The target is an MmcQ/YjbR family DNA-binding protein from Hamadaea.

Target sequence: MSDAQTARRLGLELPEAEDHSSAGFVQLRVRGKQFAWTFLDRAEPSGPREPEINVLAIRCTAADKQALLASDAEKFFTTDHYRGFPAILVRLAKVDDDELRELLIEGWRCQVPKKLAKEFDARHGA

Starting binder sequence: NFLKISLIDLKNPLQLRMYKLNLREAIVKVVKEFGEEEAKEILLDYQHEIVKKAKLSRKEAKELFEDFDKFFEEESEKVYGKQ

Folding the sequences together gives this model.
């Protein structure tokens, strides 16, 4: 079982990760691009978006998104708003820290040059 | 019916190759009938059924969806040509 503070900590371990979080809202960037952020839920179509601190959006490829959605609907979901967007919504209470770390690494990988990702993999046994 | 889900063993290399060939043909047919956007939805639903019935791991499912994205883009472009 994980949470937003753990997600923030694990994401900031990644090379060049930057913390743009605020109270009640995680936002992690690398090279100007966000790779993890708190889901903003809209209760009504015209209403304000509200942060859901227990749900983290993580950048991913379209194929990885479909594989995650197919693997476990309790952990991973999407919305109409996110349908075509390259991010997966993660229920943090349903994942452990090891799985969350893997998800954050893949989100970070989407936003960095291939050279940096290869250097990371070489240091961590890819 | 473009594929029989209950008889597919995608861990078998020959069946995997036949699946890929059949998928390319199905993409052309479904895009022609429903248009690109709806066809992608229909065929993605089918890919999810394949993952479930074949009990694919997350890694195997990722590869399946990667192949689907590539084939869909390639075959749908053939249907519309260069407009």
């Amino acid at each position: 079982m994980s949470d937003a503070q753990t997600a923030r900590r694990l994401g900031l371990e990644l090379p060049e990760a930057e913390d743009h979080s605020s109270a009640g809202f995680v936002q992690l960037r690398v090279r100007g691009k966000q790779f993890a952020w708190t889901f903003l839920d809209r209760a009504e179509p015209s209403g304000p978006r509200e942060p859901e601190i227990n749900v983290l959006a993580i950048r991913c490829t379209a194929a990885d998104k479909q594989a995650l959605l197919a693997s476990d609907a309790e952990k991973f979901f999407t919305t109409d708003h996110y349908r075509g967007f390259p991010a997966i919504l993660v229920r943090l209470a349903k994942v452990d820290d090891d799985e969350l770390r893997e998800l954050l690494i893949e989100g970070w990988r989407c936003q960095v040059p291939k050279k940096l990702a290869k250097e990371f993999d070489a240091r961590h046994g890819a | 019916n473009f594929l029989k889900i209950s008889l597919i063993d995608l861990k078998n290399p020959l069946q995997l190759r036949m699946y890929k060939l059949n998928l390319r043909e199905a993409i052309v047919k479904v895009v022609k009938e429903f248009g690109e956007e709806e066809a992608k939805e229909i065929l993605l639903d089918y890919q999810h059924e394949i993952v479930k019935k074949a009990k694919l791991s997350r890694k195997e499912a990722k590869e399946l969806f990667e192949d689907f994205d590539k084939f869909f883009e390639e075959e749908s472009e053939k249907v519309y040509g260069k407009q």

All structures and binding outcomes here are computed predictions, not measurements.

Is E41D bad news for binding? The binder's E41 sits in its second helix and has no contacts we can trust, since the starting design has no reliable placement on the target.

Prediction: No, it's neutral news. Shortening the acid leaves the placement just as uncertain, and we keep the starting design.

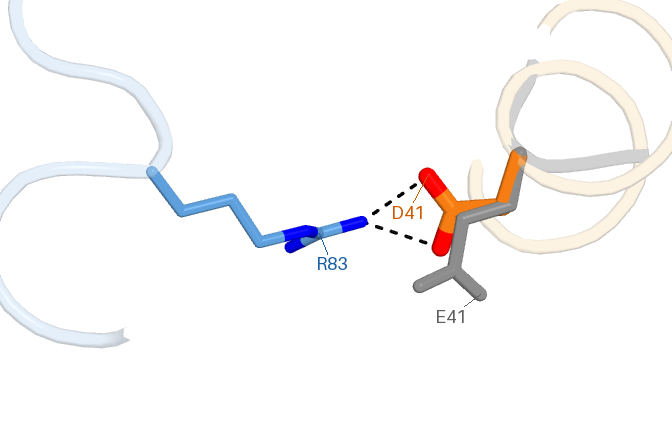
E41D near the target's R83, with the old side chain gray, the new one orange and target residues blue. The close-ups each come from a single predicted structure, whose polar contacts are dashed; some don't hold up in repeat predictions, and the text doesn't count them.

Can you tell me whether H48Y makes this a weaker binder? H48, further along the second helix, also has no known partner.

Prediction: Yes, a weaker binder. Tyrosine finds no dependable site, so contacts cannot explain the drop.

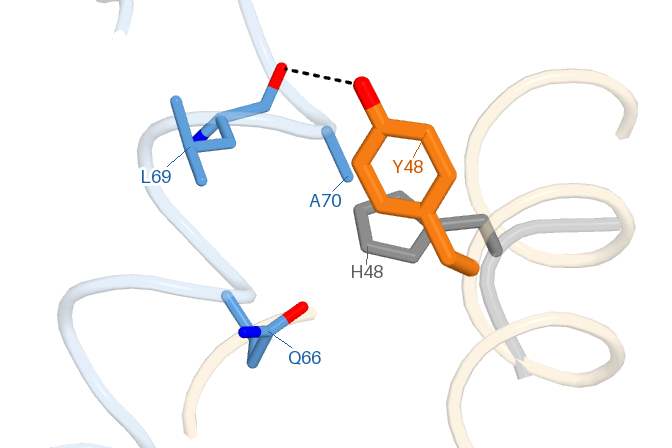
H48Y with the target's Q66, L69 and A70.

If we swap in E41Y and A61G, does the binder hold on any differently? A61 is in its third helix, and neither residue has established contacts.

Prediction: Yes, it loses hold, and its position remains unsettled. Glycine can loosen a helix, but either swap could be responsible.

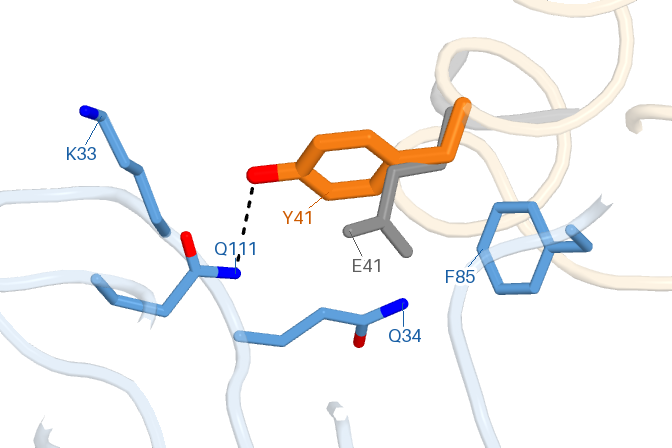
E41Y, with the old binder laid onto the new pose, among the target's K33, Q34, F85 and Q111.

Does R58E impair binding? The binder's R58, in the third helix, has no reliable contacts so far.

Prediction: Yes, binding is impaired. The swap reverses a charge, but without a credible complex we cannot say why that matters. The starting design still leads.

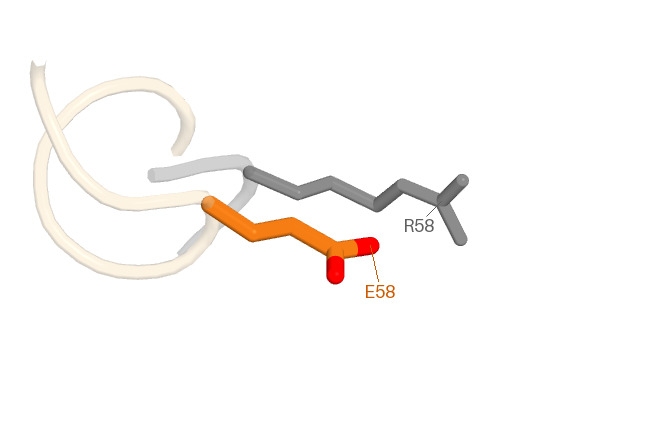
R58E, with the old binder laid onto the new pose and no target residue close enough to draw.

Are H48R and K52R bad news for binding? These binder residues lie a turn apart on the second helix, both without clear partners.

Prediction: No, good news: binding rises, and the binder settles against a helical patch of the target. R48 hydrogen-bonds to the target's Q66 and lies against L69 and A70, while R52 rests on A70 and hydrogen-bonds to its backbone. Arginine's long stem and hydrogen-bonding tip probably suit this mixed surface, though we cannot divide the credit. Both swaps carry forward into the best design so far.

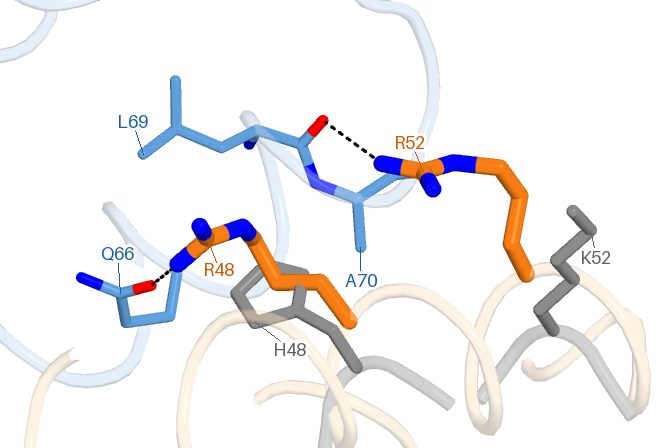
H48R and K52R with the target's Q66, L69 and A70.

Would R48H together with D69F make a weaker binder? R48 holds the target's Q66, L69 and A70, while the binder's D69, in the third helix, only grazes A62 and A63.

Prediction: Not weaker, just about equivalent. H48 keeps the same partners and the hydrogen bond, and F69 nestles against the target's A62, A63 and Q66. Both swaps may be neutral, or they may cancel. Neither is kept from this round.

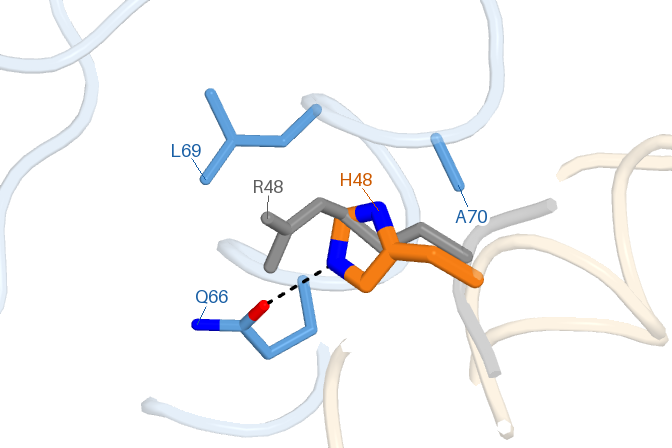
R48H with the target's Q66, L69 and A70.

With K4S and R58Y, does the binder hold on any differently? K4 is in a binder loop with no lasting target contact. R58 forms a salt bridge with the target's D64 and leans on L68.

Prediction: Yes, it holds on better. Y58 hydrogen-bonds to D64 and covers both A67 and L68, while S4 makes no steady contact. The binder's K62 now forms a salt bridge with D64 but stops resting on A63, and its A61 eases away from A67. Tyrosine is the likelier contributor, with a ring for the nonpolar surface and a hydroxyl for the acid. Both swaps carry forward.

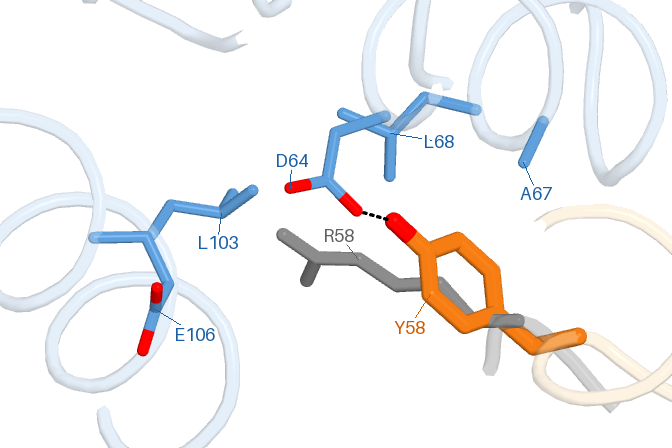
R58Y with the target's D64, A67, L68, L103 and E106.

Does R48N impair binding? R48 hydrogen-bonds to the target's Q66 and lies across L69 and A70.

Prediction: Yes, binding is severely impaired, and the binder no longer docks convincingly. Asparagine can hydrogen-bond, but may be too short to serve all three partners.

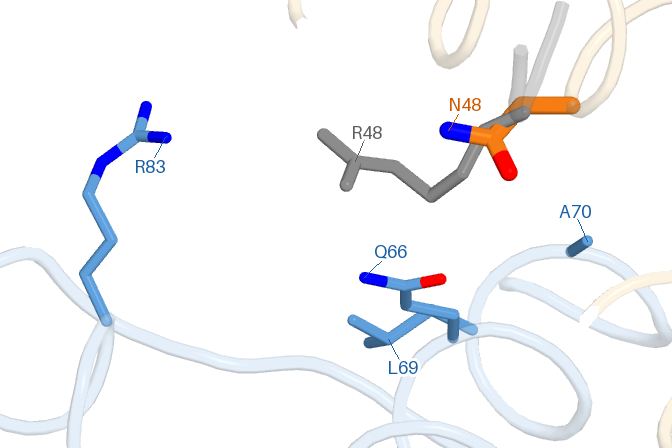
R48N with the target's Q66, L69, A70 and R83.

Is R48Q, a longer amide in place of that same arginine, bad news for binding?

Prediction: Yes, binding suffers greatly, and the placement again becomes unreliable. Length alone is probably not the issue, since histidine kept these contacts, albeit alongside F69. The flat, nitrogen-bearing groups of arginine and histidine may fit here better than an amide.

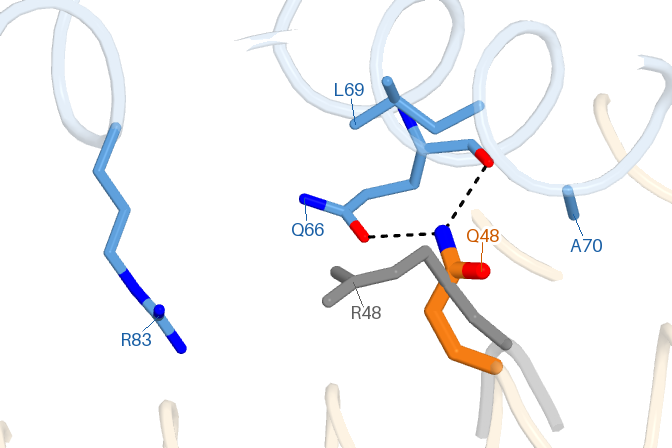
R48Q with the target's Q66, L69, A70 and R83.

Can you tell me whether E41D with R48Y makes a weaker binder? In the best design so far, E41 rests against the target's R83, and R48 meets Q66, L69 and A70.

Prediction: Yes, a much weaker binder, with no trustworthy position. Given the previous two rounds, losing R48 is the natural suspect, though the shorter acid might also fall short of R83.

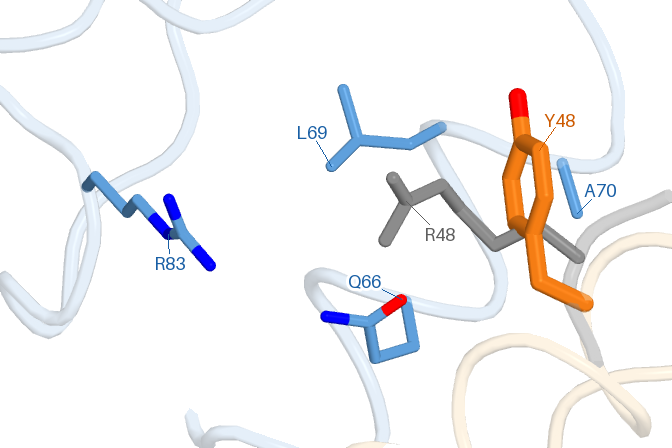
R48Y with the target's Q66, L69, A70 and R83.

If we swap in L44K, does the binder hold on any differently? L44, a turn before R48 on the second helix, presses against the target's Q66.

Prediction: Yes, it loses much of its hold and has no settled placement. Lysine trades a branched, greasy side chain for a flexible, charged one, which probably fits poorly against Q66.

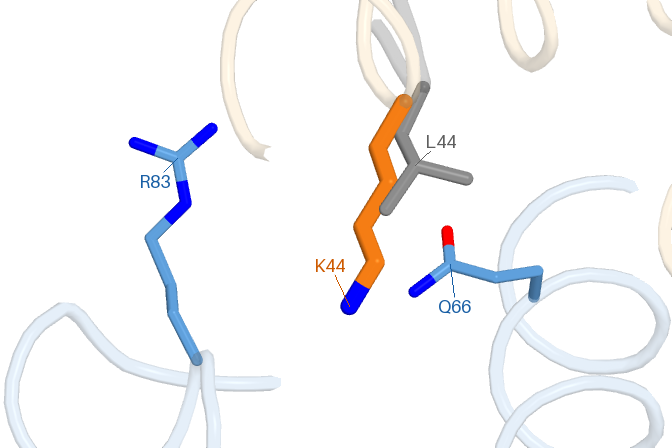
L44K, laid onto the earlier design's pose, with the target's Q66 and R83.

Does L44A, which puts a small nonpolar residue in place of that leucine beside Q66, impair binding?

Prediction: Yes, heavily, and the docking is again uncertain. Alanine adds no charge, so the two rounds together suggest that this position needs leucine's nonpolar bulk.

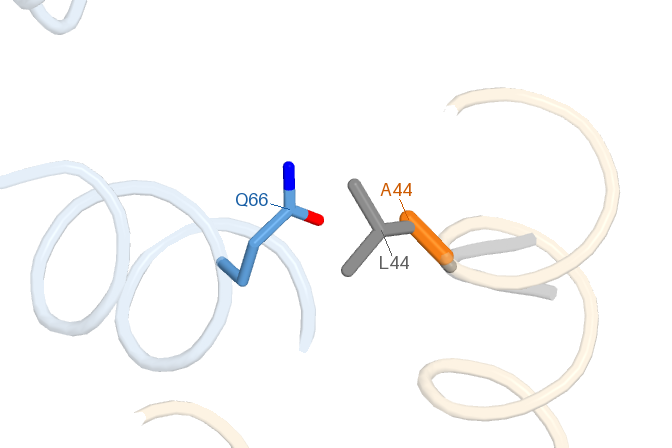
L44A with the target's Q66.

Are A61S and E66D bad news for binding? On the binder's third helix, A61 just brushes the target's A67, and E66 lies against A63.

Prediction: Yes, binding suffers greatly, leaving no dependable complex. Both new residues favor helices less than the old ones, and aspartate has less reach, but we cannot tell which swap matters.

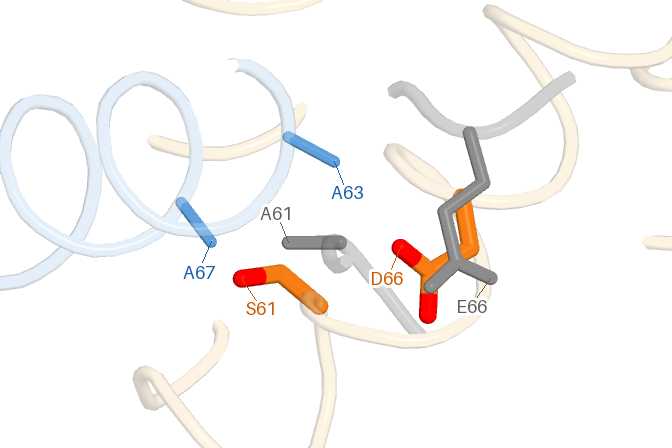
E66D and A61S with the target's A63 and A67.

Would Y58R make a weaker binder? Y58 hydrogen-bonds to the target's D64 and covers A67 and L68.

Prediction: Yes, far weaker, with no reliable placement. This points to tyrosine as the useful swap in round seven. Yet R58 did dock when the binder still had K4, and the contacts do not explain that difference.

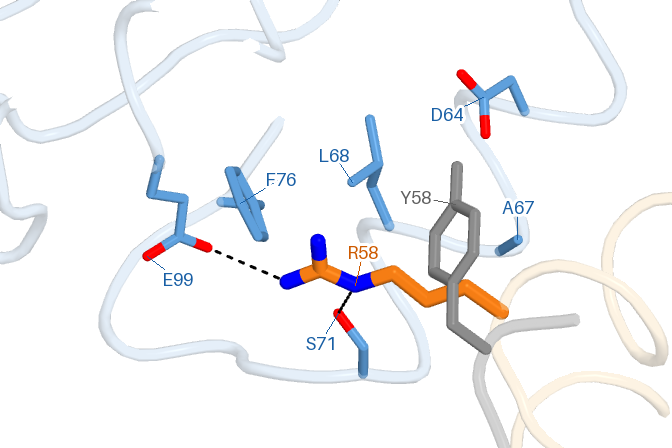
Y58R with the target's D64, A67, L68, S71, F76 and E99.

If we swap in D69F alone, does the binder hold on any differently? Its D69 makes only glancing contact with the target's A62 and A63.

Prediction: Yes, it holds on far better. F69 sits against the target's A62 and Q66, where a nonpolar ring can probably bury surface that a small acid could not. R48H may have masked this benefit in round six, although that design also lacked S4 and Y58. F69 joins the best design so far.

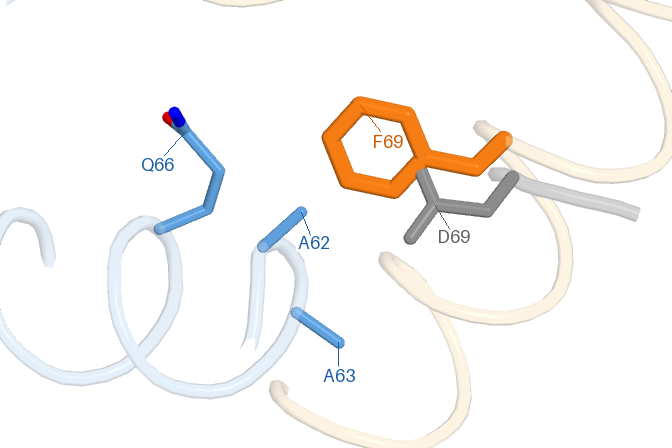
D69F with the target's A62, A63 and Q66.

Do R48D and Y58E impair binding? R48 engages the target's Q66, L69 and A70, and Y58 engages D64, A67 and L68.

Prediction: Yes, drastically, and the binder has no clear position. Two well-connected residues go at once, and an acid at 58 could be repelled by D64. Their separate costs are unknown.

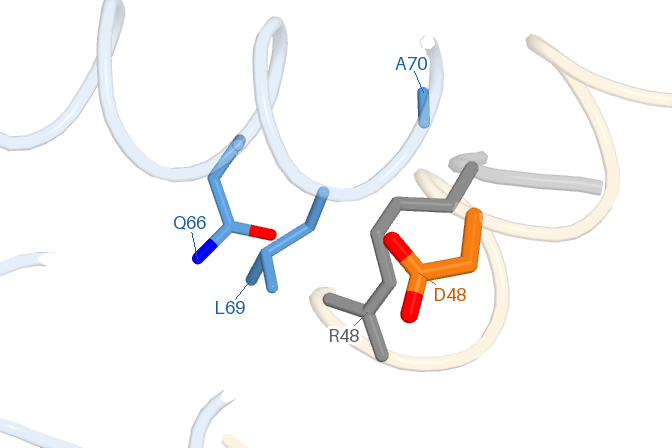
R48D, laid onto the earlier design's pose, with the target's Q66, L69 and A70.

Are R52Y and Y58N bad news for binding? R52 now hydrogen-bonds to the backbone of the target's L69 and A70 and rests on A70, while Y58 spans D64, A67 and L68.

Prediction: Yes, binding suffers badly, and no convincing placement remains. Tyrosine probably cannot reproduce arginine's backbone bonds, and asparagine lacks a ring to cover A67 and L68. Either loss might suffice.

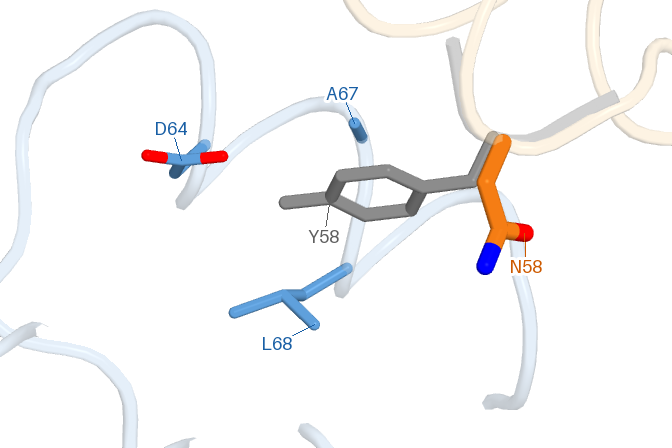
Y58N, laid onto the earlier design's pose, with the target's D64, A67 and L68.

With F69 in place, would Y58R make a weaker binder? Y58 still meets the target's D64, A67 and L68.

Prediction: Yes, a far weaker binder that cannot be placed reliably. F69 apparently cannot make up for losing the tyrosine.

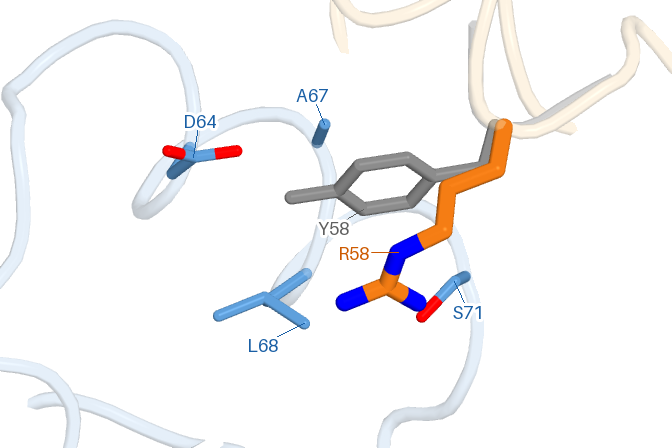
Y58R, laid onto the earlier design's pose, with the target's D64, A67, L68 and S71.

The best design overall comes from round fifteen and carries K4S, H48R, K52R, R58Y and D69F. It is predicted to bind far better than the starting design, through a confidently modelled interface.

Final binder sequence: NFLSISLIDLKNPLQLRMYKLNLREAIVKVVKEFGEEEAKEILLDYQREIVRKAKLSYKEAKELFEDFFKFFEEESEKVYGKQ

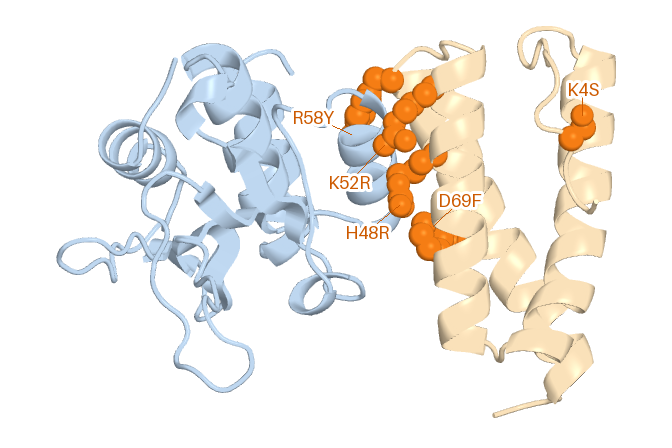
The whole final complex, with the target pale blue, the binder pale orange and side chains that differ from the start as orange spheres.

So what does this target want? The predictions favor two binder helices laid against its helical stretch from A62 to A70, combining nonpolar cover with a few polar anchors.

On the second helix, they favor leucine's bulk at 44 against the target's Q66, arginine at 48 to bond with Q66 and cover L69 and A70, and arginine at 52 to reach the backbone of L69 and A70. The binder's V51 also touches A70, and its E41 forms a salt bridge with R83.

On the third helix, they favor aromatic rings: tyrosine at 58 for the target's D64, A67 and L68, and phenylalanine at 69 for A62 and Q66. The binder's K62 pairs with D64, F65 covers A63, Q66 and A67, and E66 rests on A63. V51, K62 and F65 were never varied, and R52 and E66 were changed only alongside other swaps, so their importance is less certain.

The predictions disfavor amides at 48, alanine or lysine at 44, arginine at 58 and aspartate at 69. Paired swaps also warn against acids at 48 and 58, tyrosine at 48 or 52, asparagine at 58, and A61S with E66D.